Mutating a minibinder against p-hydroxyphenylacetate 3-hydroxylase

The target is the reductase component of p-hydroxyphenylacetate 3-hydroxylase from Nitrososphaerota.

Target sequence: MDDGLRDLTARQEGLKAFMRLYPQGVTVVTTWVGDRAYGMTVSSFTSVSMNPPLVLIAIDRSANSYKAFTEAQMFAIHILSSSQALLSEIFAGRQKNHDKFKDVNYKEGPEKVPLLNDTLAYLVCRRYRIYEAGDHDLIICEVLDVVIKNPDLKPLIYRNRAYTTVAS

Starting binder: DDDDDDDDEALKLSSEELRERVERYLKIMEEKGEYDILYDQLSDYLKNGKSDVSERMVKRFMADYKRRLADDDDDDDDDFQ

Structure prediction before any mutation:
């Protein structure tokens, strides 16, 4: 490869600045592994395929719950509303996952996967495939069920290191 | 190093002690110019009559606020989610 590329640090800082401009919907992904629940806030979420119906989440390999999410077989993926910024912060924290659920209302879903209340919608998924991608894993999930709960609520958006939402 | 100890301490706060901690956090956000939905929700909590958040969730968030603030100064680097 010829010289002329910016150094790695400059490219990394440029990418951070670029991504701060890009609005992302905020999700919380939940699962049950072993004898307890896990959850984490994820904005790196996208639709992948309709046949079969697949979605993707990206999980930081350094996350405290990384091992649980790579071992998990079933997930729920929740679209947060603009009223749920504090919920997003709780699941973005580095505390142990079982403590996070002590203060959060949820219902037991398939295979004990937590289903969070008052979200716009959630998916129930099973693991389809995992790919390594640098410092993250891409978890491809096959959608088994779709529950639309409160479609008229405004979504939680993350942009420029701040929580916002859509215009009326 | 057991995160449960820190959580237990925050959960033991009186309502008045919790409100004082939220006020200090909001002052820091104001100094950084961070007036977003989270700021509004915590500010509404302090007003008592217009909060959409529960006190238990506020306690959970406040249990870790010092560690979260210490991480801000190193970086702008973990905005990928």
């Amino acid at each position: 490869m010829d010289d002329g590329l910016r150094d790695l640090t400059a490219r990394q800082e440029g990418l951070k600045a670029f991504m701060r401009l890009y609005p992302q919907g905020v999700t919380v992904v939940t699962t049950w592994v072993g004898d307890r629940a896990y959850g984490m806030t994820v904005s790196s979420f996208t639709s992948v395929s309709m046949n079969p119906p697949l979605v993707l989440i990206a999980i930081d390999r350094s996350a405290n719950s990384y091992k649980a999410f790579t071992e998990a077989q079933m997930f729920a993926i929740h679209i947060l509303s603009s009223s749920q910024a504090l919920l997003s912060e709780i699941f973005a924290g580095r505390q142990k996952n079982h403590d996070k659920f002590k203060d959060v209302n949820y219902k037991e879903g398939p295979e004990k996967v937590p289903l969070l209340n008052d979200t716009l919608a959630y998916l129930v998924c099973r693991r389809y495939r995992i790919y390594e991608a640098g410092d993250h894993d891409l978890i491809i999930c096959e959608v088994l069920d779709v529950v639309i709960k409160n479609p008229d609520l405004k979504p939680l958006i993350y942009r420029n290191r701040a929580y916002t939402t859509v215009a009326s | 190093d057991d995160d449960d100890d820190d959580d237990d301490e925050a959960l033991k706060l009186s309502s008045e002690e919790l409100r004082e901690r939220v006020e200090r956090y909001l002052k820091i956000m104001e100094e950084k110019g961070e007036y977003d939905i989270l700021y509004d929700q915590l500010s509404d909590y302090l007003k008592n009559g217009k909060s959409d958040v529960s006190e238990r969730m506020v306690k959970r968030f406040m249990a870790d606020y010092k560690r979260r603030l210490a991480d801000d100064d190193d970086d702008d680097d973990d905005d990928f989610q």

All structures and effects here are computed predictions, and no binding was measured.

1. R60M leaves predicted binding about the same. In binder helix 3, Arg60 lies against target Ile90, hydrogen-bonds to Gln95 and forms a salt bridge with Asp103. Methionine gives up the polar bonds but keeps Ile90 and reaches target Asp99 and Lys100, so new packing may offset the loss. The starting design remains the incumbent, the best so far.

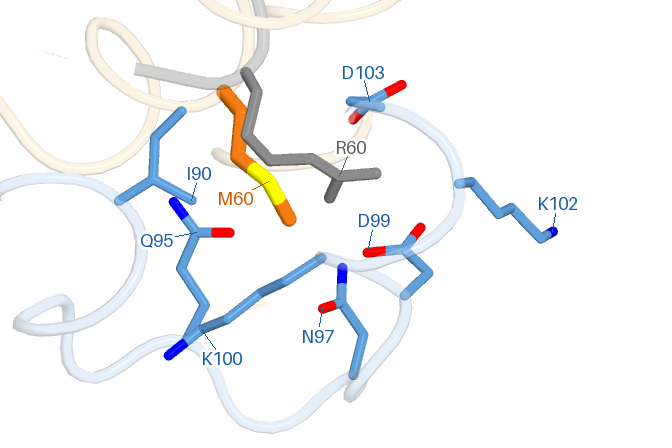
R60M, with the old side chain gray, the new one orange, and target residues including Ile90, Gln95 and Asp103 blue. Dashes in these pictures mark polar contacts in a single prediction; the text follows the consensus of the predictions, so the two can differ.

2. D4E has a neutral predicted effect. The binder's loop residue Asp4 has no stable partner, and glutamate, with the same charge and a little more reach, only grazes target Asn97. The incumbent stays.

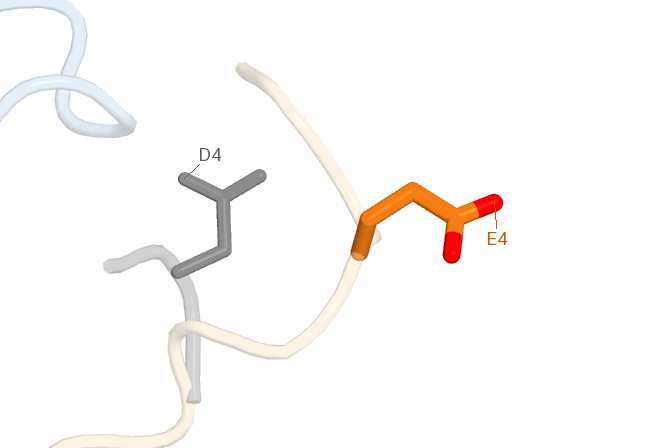
D4E, with the old binder overlaid on the new pose and no target residue near enough to draw.

3. D36V+Q81Y is predicted to bind far worse and is discarded. Binder Asp36 rests on target Ala162 and hydrogen-bonds to the Tyr163 backbone, which a valine side chain cannot do. Binder Gln81 only brushes target Thr41, Val42 and Ser44, where tyrosine would add bulk. The mutant cannot be placed reliably, and either mutation could be responsible.

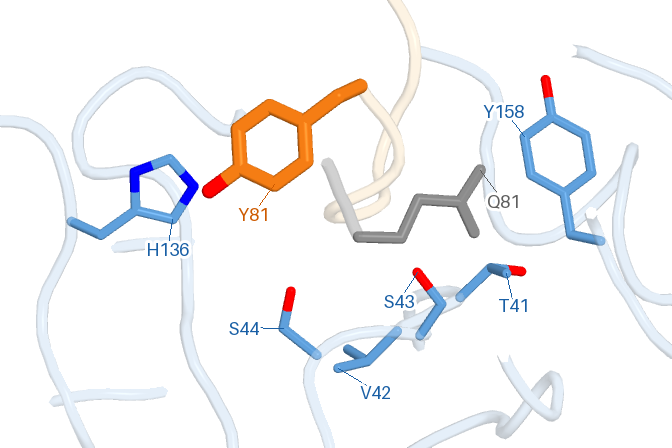
Q81Y overlaid on the earlier pose, near target Thr41, Val42, Ser43 and Ser44.

4. For L38K+D64I, the predicted effect is strongly negative, and the incumbent stands. Leu38 in binder helix 2 nestles against target Ala85, Leu86 and Glu89, while Asp64 in helix 3 meets target Gln95. Burying a lysine charge beside Ala85 and Leu86 could be costly, but there is no dependable model of this complex to check.

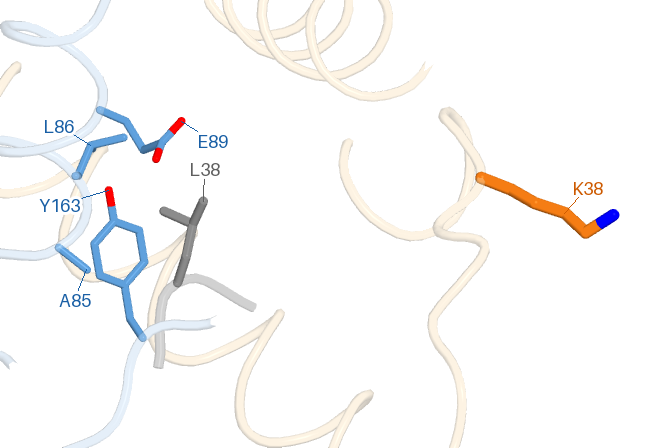
L38K overlaid on the earlier pose, beside target Ala85, Leu86, Glu89 and Tyr163.

5. D3E+D36Y is predicted to bind much worse and is dropped. Its binding arrangement is uncertain. Binder Asp3 has no lasting target contact and its replacement is conservative, so suspicion falls on Asp36: a bulky tyrosine probably cannot reproduce its hydrogen bond to the target Tyr163 backbone.

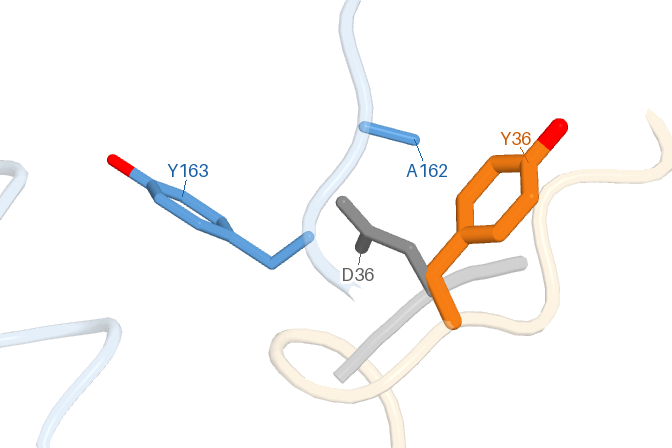
D36Y with target Ala162 and Tyr163.

6. With R67E+D79S, predicted binding is essentially unchanged. Binder position 67 only skims the target loop around Gln95, whichever charge it carries. In the binder's tail, Ser79 replaces a glancing contact to target Gln24 with backbone hydrogen bonding to Ser43, while binder Asp64 leaves Gln95. These changes may cancel, and neither mutation is kept.

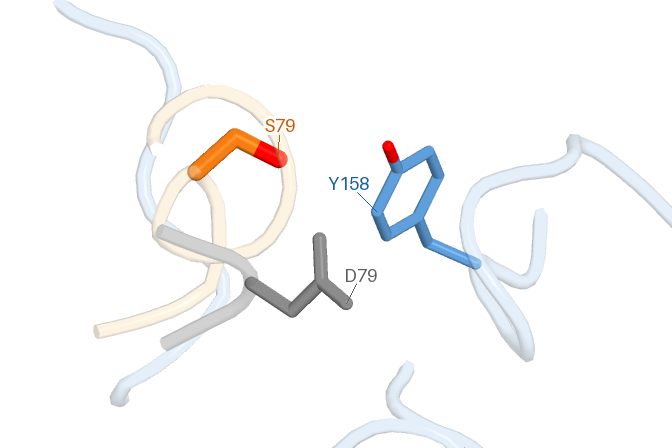
D79S near target Tyr158, with the old binder overlaid on the new pose.

7. L11M+E34K is predicted to bind better and becomes the incumbent. Neither binder loop position had a stable partner; now Met11 grazes target Asp103, and Lys34 still has none. Elsewhere, binder Asp7 gains a hydrogen bond to target His98 and binder Leu38 reaches target Tyr163, while binder Gln41 loses its bond to target Ser82. The benefit may be indirect and cannot be assigned to either mutation.

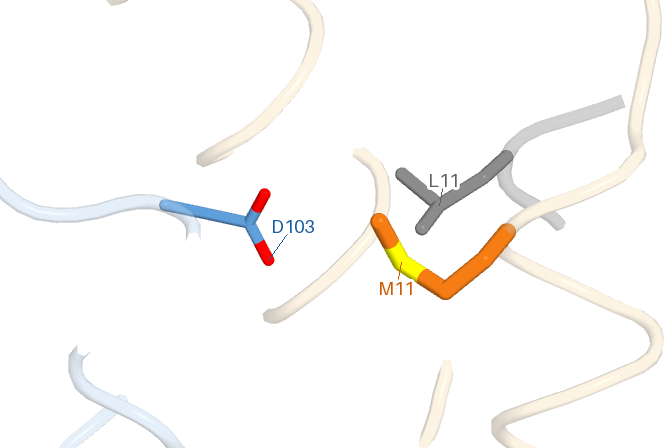
L11M with target Asp103.

8. D64E+R67K makes little predicted difference. The longer binder Glu64 keeps target Gln95, reaches Gly93 and hydrogen-bonds to the Arg94 backbone. However, binder Lys67 loses the arginine's packing against Arg94, and binder Asp7 releases target His98. The trade appears even, and the incumbent is retained.

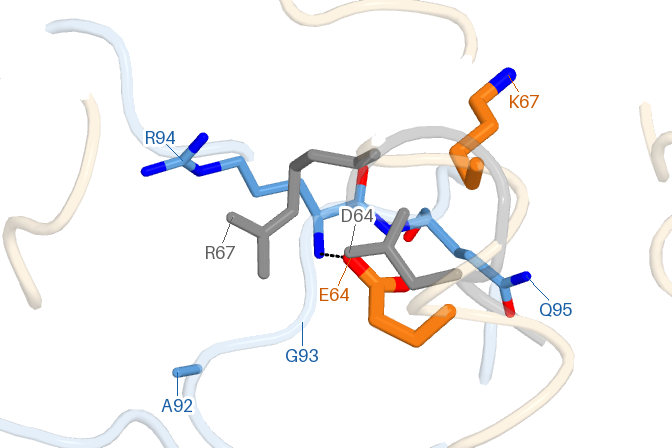
D64E+R67K beside target Ala92, Gly93, Arg94 and Gln95.

9. L38Y+F80R has a large negative predicted effect and is rejected. Phe80 in the binder's tail sits among target Val26, Thr41, Val42, Ser43, Ala92, Tyr158 and Tyr163, a largely hydrophobic site that probably suits a ring better than a charge. At binder position 38, tyrosine may crowd the target helix around Leu86. No reliable complex emerges, and the two effects cannot be separated.

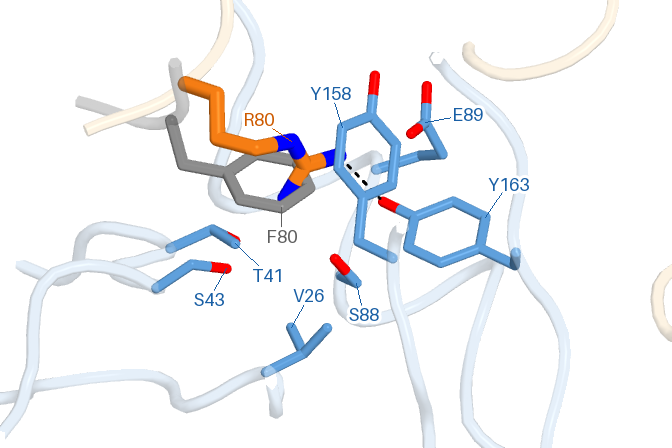
F80R among target residues including Val26, Thr41, Tyr158 and Tyr163.

10. R56S is predicted to bind about as well as the incumbent, which stays. Serine in binder helix 3 exchanges the arginine's salt bridge to target Asp103 for a hydrogen bond. Binder Arg60 also loses its bridge to Asp103, but new bridges from binder Asp71 and Asp77 to target Arg94 and Arg161, respectively, may compensate.

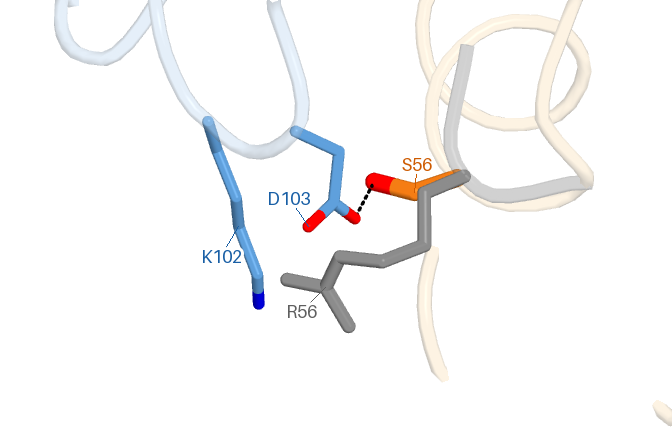
R56S with target Lys102 and Asp103.

11. D36L+D75E is predicted to bind far worse and is set aside. Binder Asp75 pairs with target Arg20 and Arg161 but lies near Glu13, so a longer acid might upset the balance of charges. Leucine removes binder Asp36's hydrogen-bonding group. Like the earlier Asp36 mutants, this one has no trustworthy placement, which implicates that residue, although each carries a second mutation.

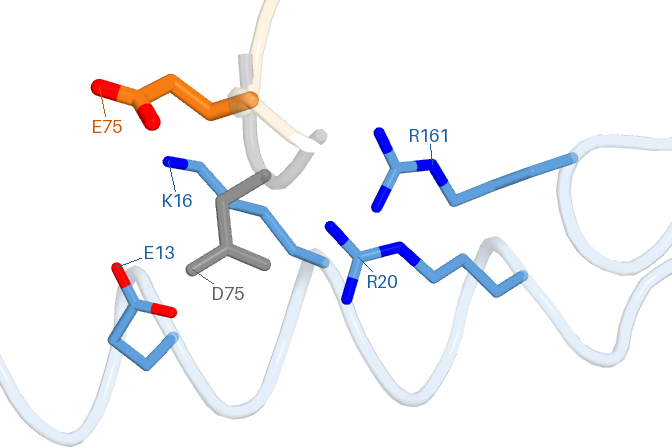
D75E with target Glu13, Lys16, Arg20 and Arg161.

12. The predicted effect of D78Q is negligible, and it is not adopted. Binder Asp78 forms salt bridges with target Arg20 and Arg161, whereas glutamine makes no persistent contact. Neighbouring tail aspartates engage the same arginines, which may make this charge redundant.

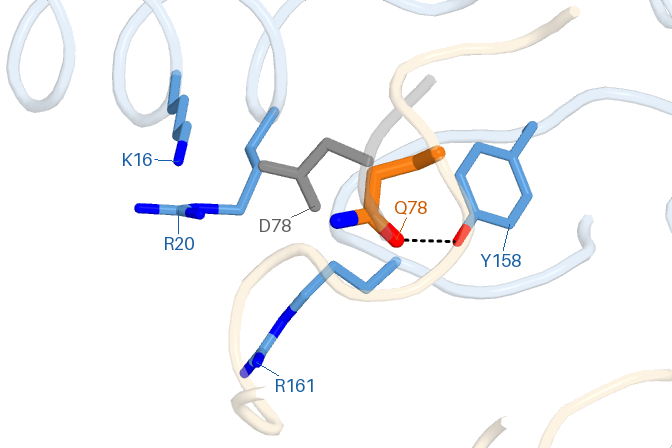
D78Q with target Lys16, Arg20, Tyr158 and Arg161.

13. S54T has a positive predicted effect and is carried forward. Neither serine nor threonine at this position in binder helix 3 holds a target contact. Binder Lys34 and Gln41 gain hydrogen bonds to the backbones of target Arg161 and Ser82, respectively, while bonds to target His98 and Gln95 disappear. The contacts do not directly explain why the added methyl group helps.

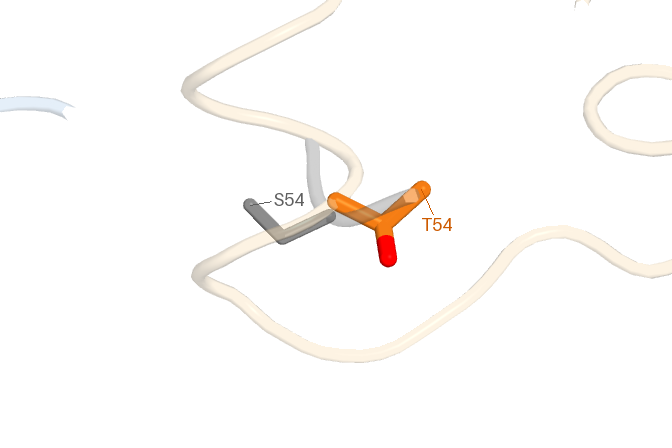
S54T, with no target residue close enough to draw.

14. I37L+D64I is predicted to bind better and takes over as the incumbent. In binder helix 2, Leu37 preserves the backbone hydrogen bond to target Tyr163 and packing with Ser82, Tyr163 and Thr164, but loses Thr165. Binder Ile64 meets target Gln95 as aspartate did, perhaps with a lower cost of shedding water. Neither mutation is isolated, but tolerance of Ile64 here suggests that L38K caused the loss in mutant 4.

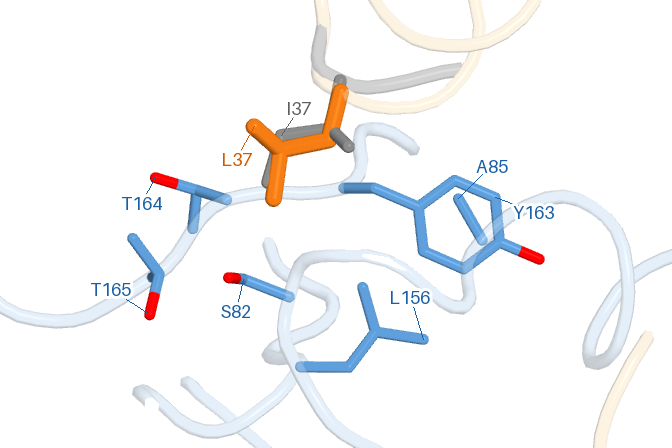
I37L among target residues including Ser82, Tyr163, Thr164 and Thr165.

15. For D72G+D79P, the predicted effect is positive, and both mutations are kept. Binder position 72 has no steady partner before or after. Binder Asp79 only brushed target Ala92 and Arg94, whereas proline rests against Tyr158 and may stiffen the tail. Binder Ile64 also shifts from target Gln95 to Ile90 and Gly93, and binder Asp8 bonds to Gln95. Either mutation could contribute.

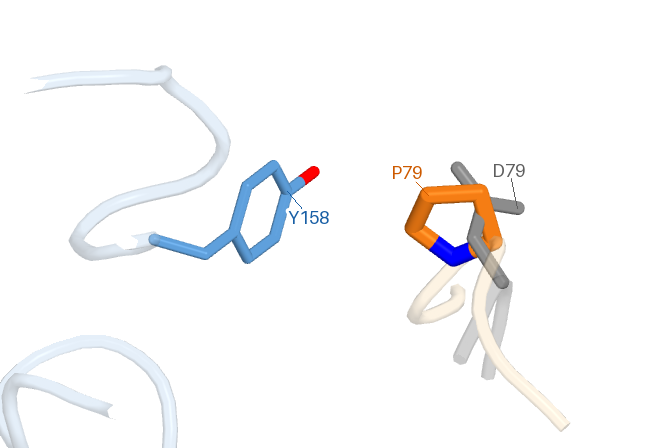
D79P with target Tyr158.

16. D4E, repeated in the new incumbent, leaves predicted binding much as it was. The binder residue swaps a faint contact with target Lys96 for an equally faint one with Asn97, consistent with a peripheral position. The mutation is not retained.

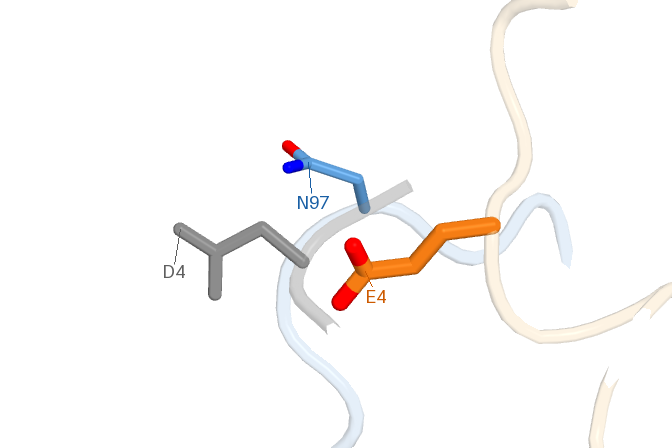
D4E near target Asn97, with the old binder overlaid on the new pose.

17. L37E+R60I is predicted to bind worse, so the incumbent holds. Binder Glu37 keeps the backbone bond to target Tyr163 but leaves Ser82 and brings a charge against nonpolar Leu156. Binder Ile60 retains the arginine's packing but loses hydrogen bonds to target Gln95 and His98 and the Asp103 salt bridge. The neutral R60M result points tentatively toward Glu37, though it involved another side chain and background.

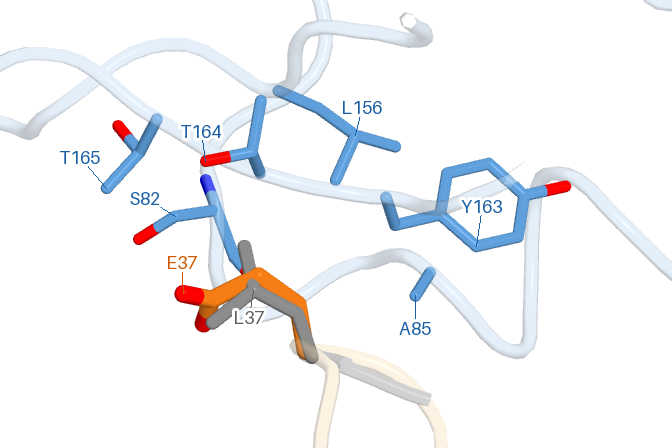
L37E among target residues including Ser82, Leu156, Tyr163 and Thr164.

The best design overall is mutant 15, which carries L11M+E34K+I37L+S54T+D64I+D72G+D79P. It is predicted to bind far better than the start, with a confidently modelled interface.

Final binder: DDDDDDDDEAMKLSSEELRERVERYLKIMEEKGKYDLLYDQLSDYLKNGKSDVTERMVKRFMAIYKRRLADGDDDDDDPFQ

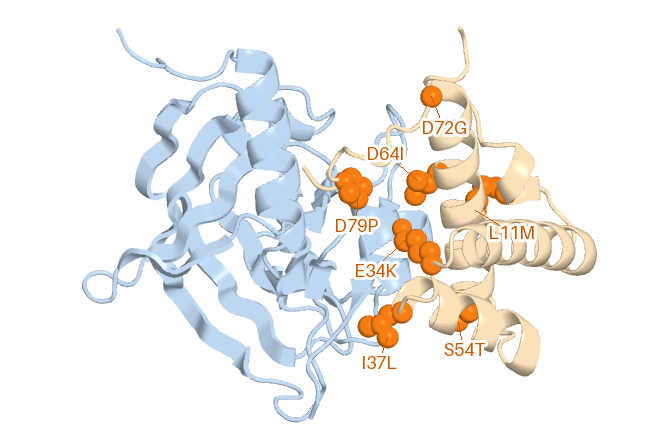
The final complex, with the target pale blue, the binder pale orange and side chains that differ from the start as orange spheres.

For this target, the predictions favor hydrophobic packing bordered by polar bonds. Binder Leu38, Met57, Phe61 and Ile64 cover the target helix from Ala85 to Ile90, while binder Gln41 bonds to its backbone and Arg68 pairs with target Glu89. Beside target Tyr163, they favor a short hydrogen-bonding aspartate at binder position 36 and an aliphatic residue at 37. In the tail, binder Pro79 and Phe80 supply nonpolar rings near target Tyr158, and binder Asp76 and Asp77 supply negative charge for target Lys16, Arg20 and Arg161.

The salt bridges from binder positions 56, 60 and 78 each appear dispensable when tested singly. The changes to avoid are replacing Asp36, putting charge at 37, 38 or 80, enlarging Leu38 and possibly lengthening Asp75, although all these cautions are inferred from double mutants.